User: The target is a YozE SAM-like domain-containing protein from Lactobacillaceae.

Target sequence: MEFDSVREAMEFLISYNESPRENMKVDGHEPSFEDLQEANREALYSACDLLGMSDLYLHLDEQTA

Starting antibody Fv, with VH and VL each numbered sequentially: VH: EVQLQQSGAELVKPGASVKLSCKASGYTFTNSWMHWVKQRPGQGLEWIGLIFPDLNIEYYNEKFKTRATLTVDKSSSTAYMQLSSLTSEDSAVYYCAREVYIGDYFTIDVWGTGTTVTVSS VL: QIVLTQSPALMAASPGEKVTITCSVSSSSSNGYVHWYQQKSETSPKPWIYGTSNLFSGVPIRFSGSGSGTSYSLTISSLEAEDAATYYCQQSPGNGLTFGGGTKLEIK

Predicted structure:
């Protein structure tokens, strides 16, 4: 998921996290815990990319195994 | 100019399903919530649900949760609402509507052209 | 579940009169506000007022909105014939939309 601006990413995050989870579906099915986290992660990563802060989620130290 | 162009009128039998379309233009379709709203003849507005097209995150009014399905085709900027097990109570005009964040408020700033569904035996 | 109650359901007024339509909300929050829509016969609703008092582009300045808590209103300072329509208030508790029952405004 890629937003056009940091403002749009924040608008999504506010709307999504202020919405009740009752009667929610993801891709037509009941959401798993991972589905709920993924929406937040994708918006946060998109905002980080726009701000030049992708190092916050690229865990390069953990990739040396 | 932002536009939401909806599909033409539908005449269907009780117990059938209908799939309505809403083609968006003039904005980034994937980054805005899309609502669907029902209006029976001579009556008020009733919310069906909403979808975030990029992630297919959908929320439904409990009344419609088991019969309504919201989907999108991102490549054509088109939203769909499928309604199953139709009864005469489903005869209505159905609108898609775009939600935006403006002036610190989430609000509907564009309504679709509406699709009339008539359920008759 | 909140309920929006509009009053009156139906009214008629003459050109030049001041018109006030009310919207009562069954419960409030610290950040309560309403939106208003205008709908004419056989057409889609039009966005009219957002965030209680902000006019959408193209809405005549004779329209205003006010209110807080559980009580909101839409006012037309001097009615014109083109203002004949049904007006709906709306709130979004959470992710859904809740509409008032509408006020049909007719010209005498």
């Amino acid at each position: 998921m890629e937003f056009d601006s940091v403002r749009e990413a924040m608008e999504f995050l506010i709307s999504y996290n202020e919405s009740p989870r009752e009667n929610m579906k993801v891709d037509g099915h009941e959401p798993s815990f991972e589905d709920l986290q993924e929406a937040n992660r994708e918006a946060l990563y998109s905002a980080c990319d726009l701000l030049g802060m992708s190092d916050l989620y690229l865990h390069l130290d953990e990739q040396t195994a | 100019e932002v536009q939401l162009q909806q599909s033409g009128a539908e005449l269907v039998k009780p117990g059938a399903s209908v799939k309505l379309s809403c083609k968006a233009s003039g904005y980034t379709f994937t980054n805005s919530w899309m609502h669907w709203v029902k209006q029976r003849p001579g009556q008020g507005l009733e919310w069906i649900g909403l979808i975030f097209p990029d992630l297919n995150i959908e929320y439904y009014n409990e009344k419609f949760k088991t019969r309504a399905t919201l989907t999108v085709d991102k490549s054509s900027s088109t939203a769909y609402m499928q309604l199953s097990s139709l009864t005469s109570e489903d005869s209505a005009v159905y609108y898609c509507a775009r939600e935006v964040y403006i002036g610190d408020y989430f609000t509907i700033d564009v309504w679709g052209t509406g699709t009339t569904v008539t359920v008759s035996s | 579940q909140i309920v929006l109650t509009q009053s009156p359901a139906l009214m008629a007024a003459s050109p030049g009169e001041k018109v006030t339509i009310t919207c009562s909300v069954s419960s409030s929050s610290s950040n309560g506000y309403v939106h208003w829509y205008q709908q004419k016969s056989e057409t889609s609703p039009k966005p009219w007022i957002y965030g209680t008092s902000n006019l959408f582009s193209g809405v005549p300045i004779r329209f205003s909105g006010s209110g807080s808590g559980t009580s909101y209103s839409l006012t037309i300072s001097s009615l014109e014939a083109e203002d004949a329509a049904t007006y709906y208030c709306q709130q979004s508790p959470g992710n859904g939309l809740t509409f008032g029952g509408g006020t049909k405004l007719e010209i005498k």

Model: All structures and binding outcomes here are computer predictions, not measurements.

User: Should VH N56→H, E58→L and Y59→L with VL G94→Y go into the affinity-maturation round?

Model: Optional; predicted binding is about unchanged, so the starting design stays the reference. In CDR-H2, VH 56 and 58 lose their hydrogen bonds to target D27 and G28, although VH L58 keeps the backbone pairing with target K25. VH L59 still rests on target S19. In CDR-L3, VL Y94 adds packing across target E18, S19 and P20, which may offset the losses.

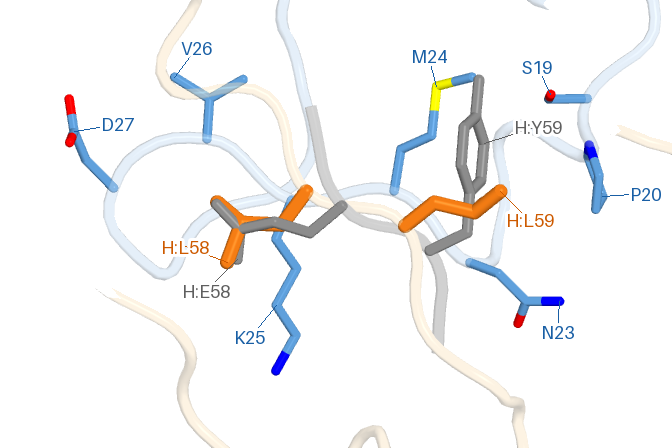
VH Y59→L and E58→L beside target S19, N23 and K25, with old side chains gray, new ones orange and target residues blue. Each close-up shows one of several predicted models, with close polar atoms joined by dashes; only those that persist from model to model count as bonds in the text.

User: If VH L55→F, I57→V and Y101→I with VL N95→V went into the binder, would the complex be more or less stable?

Model: Less stable, by prediction, with no reliable docking. In the reference, VH L55 and I57 cover a hydrophobic patch around target F12, VH Y101 lies on target E11, and VL N95 meets target S19. Reshaping them all may spoil the fit.

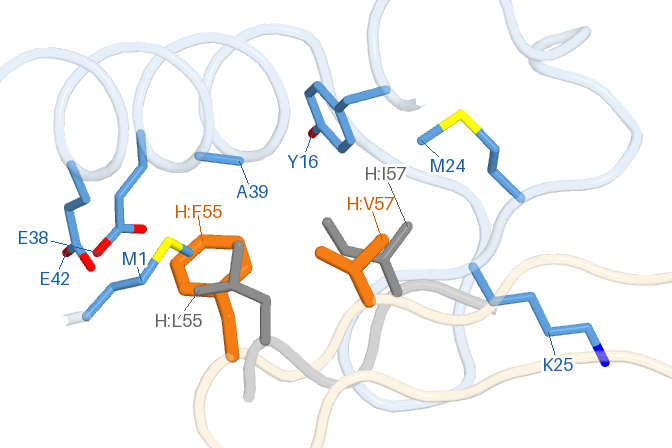
VH L55→F and I57→V near target M1, Y16 and A39.

User: Should I expect VH F52→M and E58→F to boost binding?

Model: No, a large decline is predicted, and the binding geometry is uncertain. The mutations remove a ring that sits against target M1, F3 and F12, and a side chain that hydrogen-bonds to the backbone of target D27 and G28. Either could be responsible.

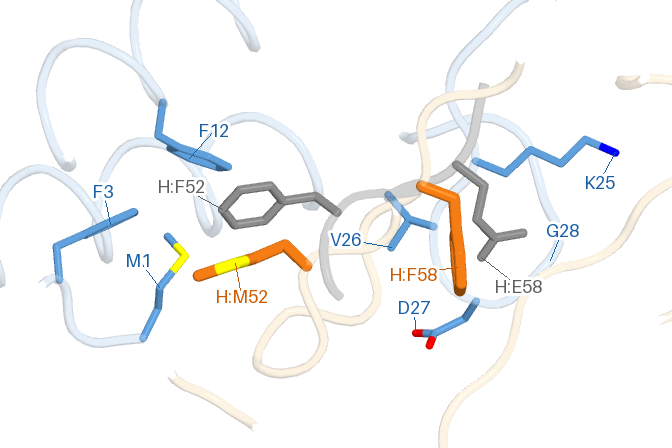
VH E58→F and F52→M with target M1, F12, K25 and D27.

User: Thinking about VH N31→D, Y59→F, Y101→F and F106→Q for the binder. Worth it?

Model: Not for binding; little change is expected. VH D31 loses the hydrogen bond to target E8, plausibly through charge repulsion, and VH Q106 only grazes target E11. Meanwhile VH F59 adds contact with target Y16, and VH F101 packs on target E8 as well as E11. Gains and losses may cancel.

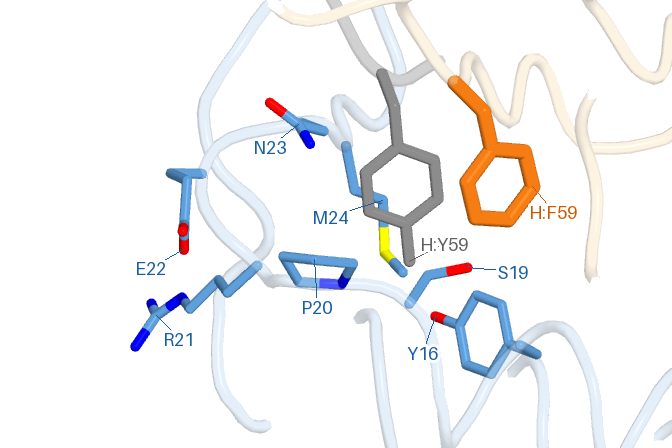
VH Y59→F beside target Y16, S19 and M24.

User: Should VH E58→L and Y59→S go into the maturation round?

Model: No; predicted binding falls sharply, with no dependable placement on the target. VH L58 was tolerated alongside leucine at 59 and other mutations, so suspicion falls on serine, probably too small to replace the ring against target S19 and M24.

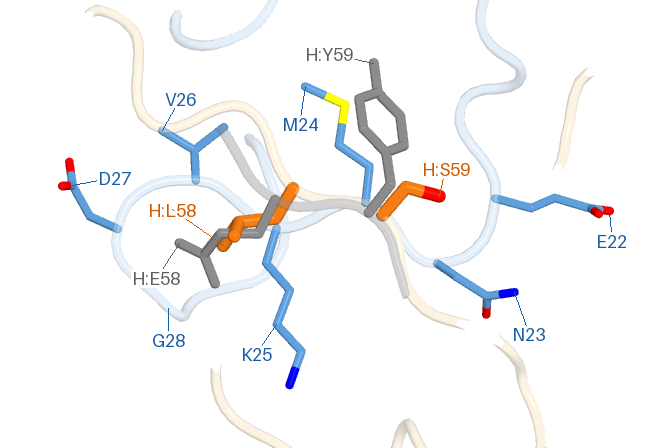
VH E58→L and Y59→S, laid onto the reference's pose, near target M24, K25 and D27.

User: With VH L55→M and Y101→F, would the complex be more or less stable?

Model: Much more stable, by prediction, and this becomes the reference. Flexible VH M55 keeps target M1 and A39, leaves F12 and reaches E38 and E42. In CDR-H3, VH F101 spreads from target E11 to R7 and E8, whose side-chain carbons can support a ring. VH F101 already appeared in a neutral design, so methionine may matter more, but neither mutation is isolated.

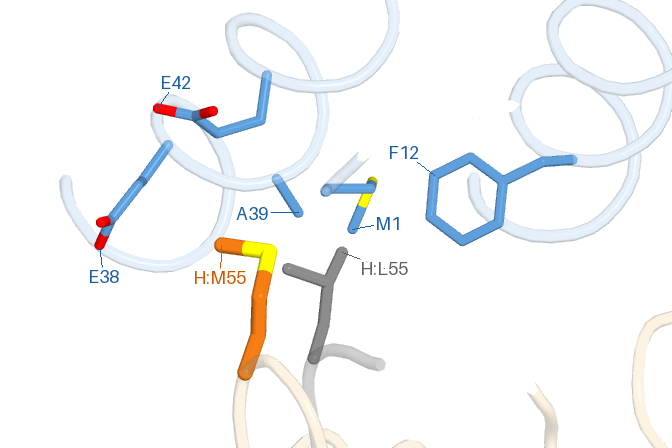
VH L55→M among target M1, E38, A39 and E42.

User: Should I expect a boost from VH F101→V and VL G94→A?

Model: No, expect a steep decline. Of the ring's partners, target R7, E8 and E11, valine keeps only E8, suggesting it is too short to span this helix face. VL A94 also loses the backbone hydrogen bond that glycine makes to target S15.

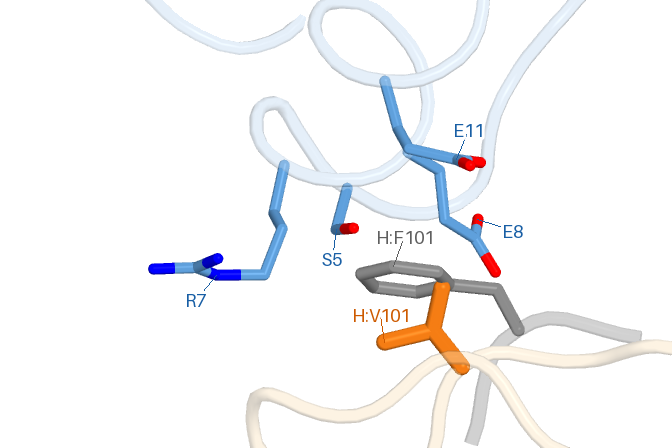
VH F101→V facing target R7, E8 and E11.

User: Thinking about VH N31→K, W33→Y and F52→Y with VL G94→S. Worth it?

Model: Probably, yes. A gain in binding is predicted, and all these mutations enter the reference. In CDR-H1, VH 31 goes from no lasting contact to a salt bridge with target D4, a natural match for lysine. VL S94 shifts its backbone hydrogen bond from target S15 to S19. VH Y33 and Y52 make less contact than their predecessors did with target F12 and M1, respectively. The salt bridge is a plausible but unproven cause.

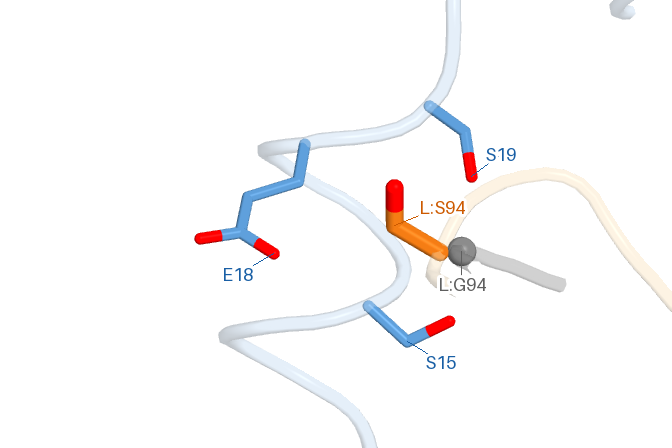
VL G94→S beside target S15, E18 and S19.

User: Should VH Y52→H, N56→S, I57→L and D104→S go into the next round?

Model: No; they are predicted to undermine binding. VH S104 cannot keep aspartate's salt bridge to target R7, and VH S56 loses a hydrogen bond to target D27 while retaining the backbone pairing. VH L57 still meets target Y16, and VH H52 only brushes target M1. Weaker polar anchoring may explain the decline.

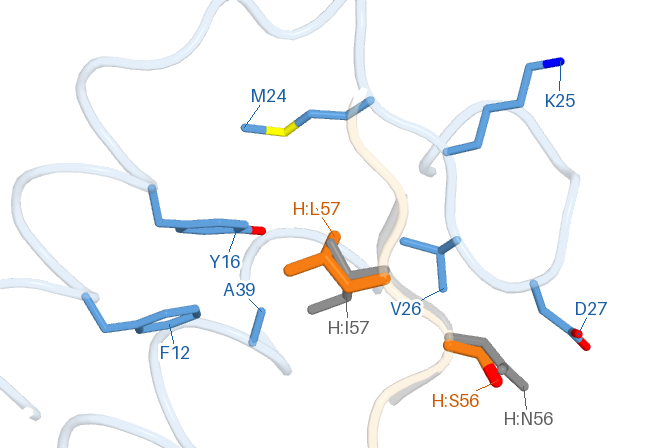
VH I57→L and N56→S near target Y16 and D27.

User: If VH K31→E, E58→S, Y59→G and D104→K went in, would the complex be more or less stable?

Model: Far less stable, by prediction, with no trustworthy arrangement. The charge reversals would put like charges opposite target D4 and R7, replacing both salt bridges. Serine and glycine also strip away side chains that cover target K25, S19 and M24.

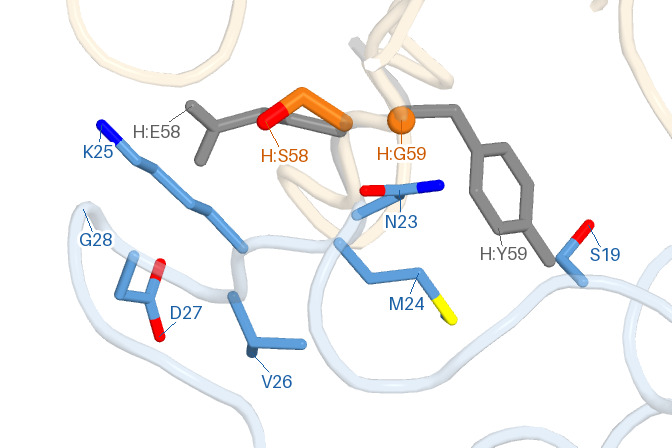
VH E58→S and Y59→G near target S19, M24 and K25.

User: Should I expect VH Y52→A, I57→T and F101→Y with VL N95→S to boost binding?

Model: No, expect a decline. VH T57 leaves target Y16 for V26, and VH Y101 hydrogen-bonds to target E11 but loses R7. VH 52 has no lasting contact either way. VL S95 gains hydrogen bonds to target S15 and S19, apparently too little to compensate, especially as the salt bridge to target D4 also disappears.

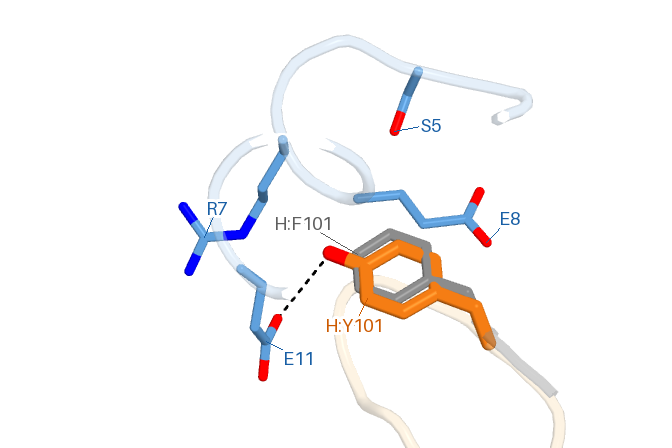
VH F101→Y beside target R7, E8 and E11.

User: Thinking about VH Y52→P, F101→Y and F106→W with VL N95→F. Worth it?

Model: Probably not; binding is predicted to fall. VL F95 gains packing on target F12, S15 and Y16, but VH Y101 loses target R7 and VH W106 loses target E11. VH P52 makes no steady contact and may distort CDR-H2, where VH M55 slips off target E38 and E42.

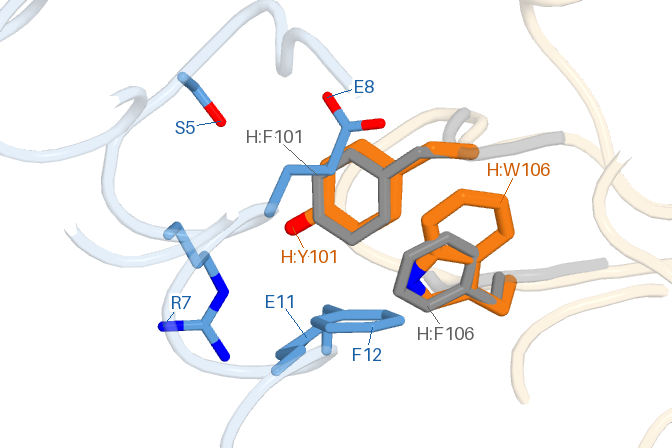
VH F101→Y and F106→W with target R7, E8, E11 and F12.

User: Should VH F101→Y and VL S94→G go into the maturation round?

Model: Optional; predicted binding is essentially unaffected, so the reference stands. Here VH Y101 keeps target R7, E8 and E11 and adds a hydrogen bond to E11, while VL G94 loses the backbone bond to target S19. Unless these effects cancel, either ring serves at VH 101.

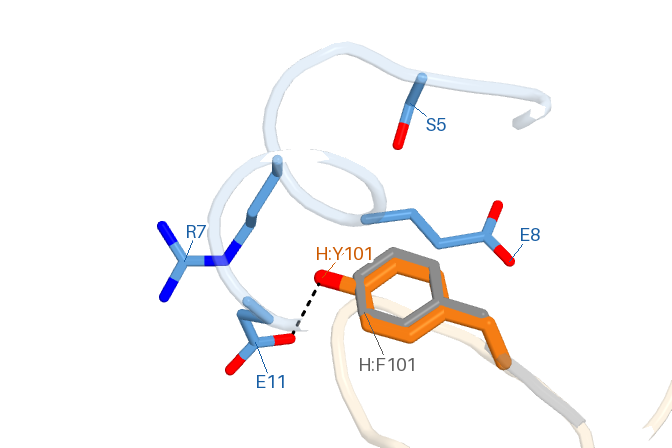
VH F101→Y against target R7, E8 and E11.

User: Would VH K31→G and I57→R make the complex more or less stable?

Model: Much less stable, by prediction, and no convincing docking emerges. Glycine removes the salt bridge to target D4. Arginine puts a long, charged side chain where isoleucine packs on target Y16, probably a poor match for that hydrophobic spot.

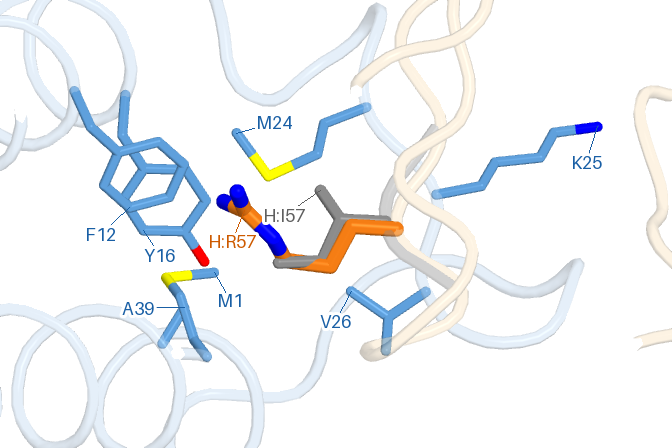
VH I57→R, laid onto the reference's pose, near target F12, Y16 and M24.

User: Should I expect VH Y33→I, Y59→H, F101→H and D104→T to boost binding?

Model: No, expect a large decline. VH H59 trades packing on target S19 for a hydrogen bond, VH H101 loses target E11, and VH T104 touches target R7 without a salt bridge. VH I33 gives up a faint contact with target F12. Smaller, more polar rings may cover these surfaces less well.

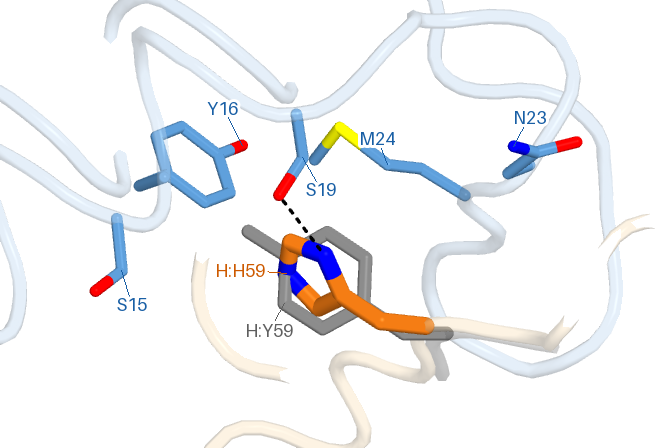
VH Y59→H beside target S19 and M24.

User: Thinking about VH Y52→I, N56→K and E58→N with VL S94→H. Worth it?

Model: Not for binding; about the same strength is expected. VH K56 exchanges its bonds with target D27 for a salt bridge to target E38, while VH N58 retains only the backbone pairing with target K25. VH I52 picks up target M1, and VL H94 spreads over target E18, S19 and P20. This looks like an even trade.

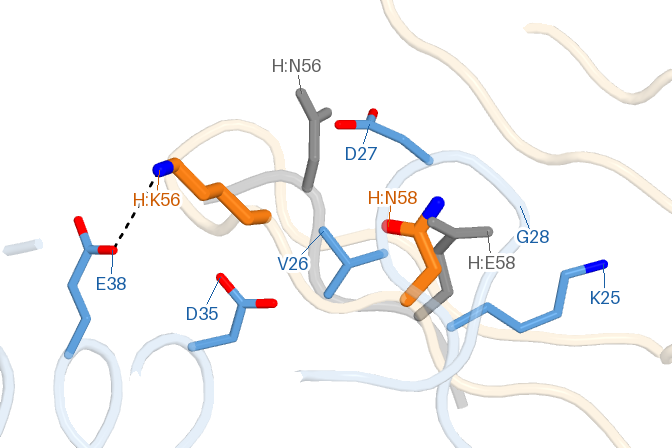
VH E58→N and N56→K with target K25, D27 and E38.

User: Should VH D54→A and VL P93→S go into the next round?

Model: Yes; they are predicted to boost binding and join the reference. VH A54 gives up a hydrogen bond to the backbone of target M1, while VH K31 gains one to that of target E2. VL 93 has no steady contact before or after. The contacts don't clearly explain the gain, though removing a negative charge near an acidic target may help.

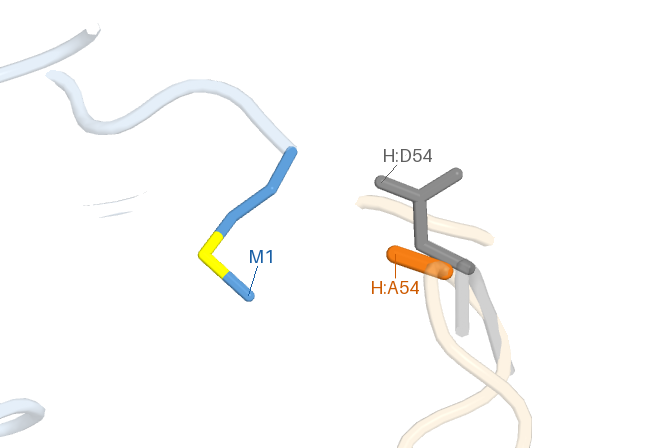
VH D54→A next to target M1.

User: If VH N56→D, E58→Y and F101→Y with VL S94→Q went in, would the complex be more or less stable?

Model: Far less stable, by prediction. VH D56 loses the hydrogen bonds to target D27, perhaps repelled by it. VH Y58 keeps only the backbone pairing with target K25, and VL Q94 loses the bond to target S19. VH Y101 holds its contacts and was tolerated before, so it is the least likely cause.

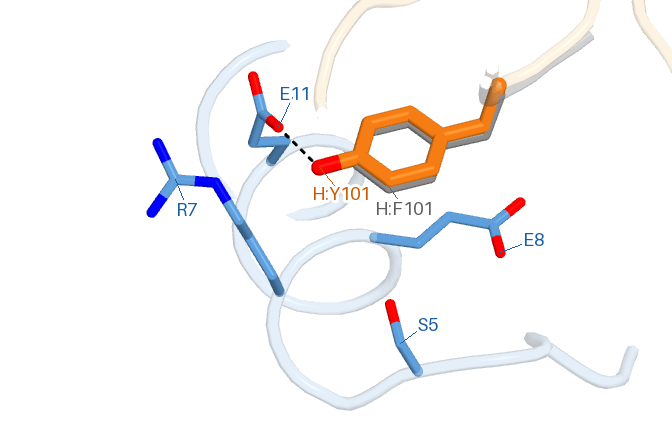
VH F101→Y near target R7, E8 and E11.

User: Which design is best overall?

Model: The current reference, with a confidently modelled interface and much stronger predicted binding than the start. It carries VH N31→K, W33→Y, F52→Y, D54→A, L55→M and Y101→F, plus VL P93→S and G94→S.

Final sequence: VH: EVQLQQSGAELVKPGASVKLSCKASGYTFTKSYMHWVKQRPGQGLEWIGLIYPAMNIEYYNEKFKTRATLTVDKSSSTAYMQLSSLTSEDSAVYYCAREVFIGDYFTIDVWGTGTTVTVSS VL: QIVLTQSPALMAASPGEKVTITCSVSSSSSNGYVHWYQQKSETSPKPWIYGTSNLFSGVPIRFSGSGSGTSYSLTISSLEAEDAATYYCQQSSSNGLTFGGGTKLEIK

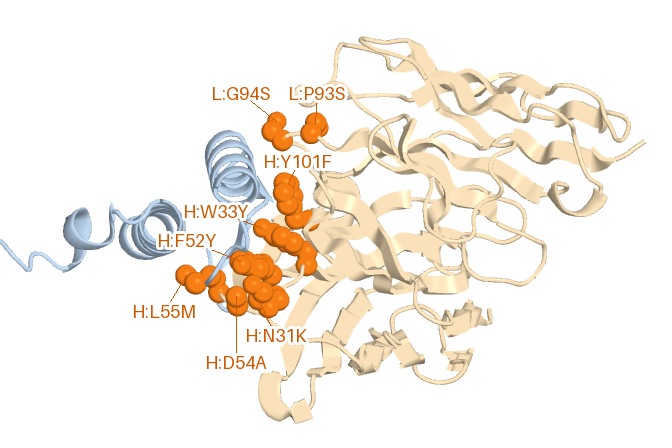
The final complex, with the target pale blue, the binder pale orange and side chains that differ from the start as orange spheres.

User: What does this target want from a binder?

Model: Mutations always come in groups here, so preferences at single positions are inferences. The predictions favor matched charges, with VH K31 opposite target D4 and VH D104 opposite target R7. They favor phenylalanine or tyrosine at VH 101 across target R7, E8 and E11, with VH F106 alongside.

CDR-H2 carries much of the remaining interface. It suits methionine at VH 55, reaching target M1, E38, A39 and E42; isoleucine at VH 57 on target Y16; and a bulky, largely hydrophobic side chain at VH 59 over target S19 and M24. VH N56, E58 and Y60 pair backbone to backbone with target D27, K25 and N23. VL 94 tolerates several residues, with serine's backbone bonding to target S19 in the best design.

The predictions disfavor reversing the salt-bridge charges, small residues or histidine at VH 59, non-aromatic residues or histidine at VH 101, arginine at VH 57, aspartate at VH 56 and aromatic rings at VH 58.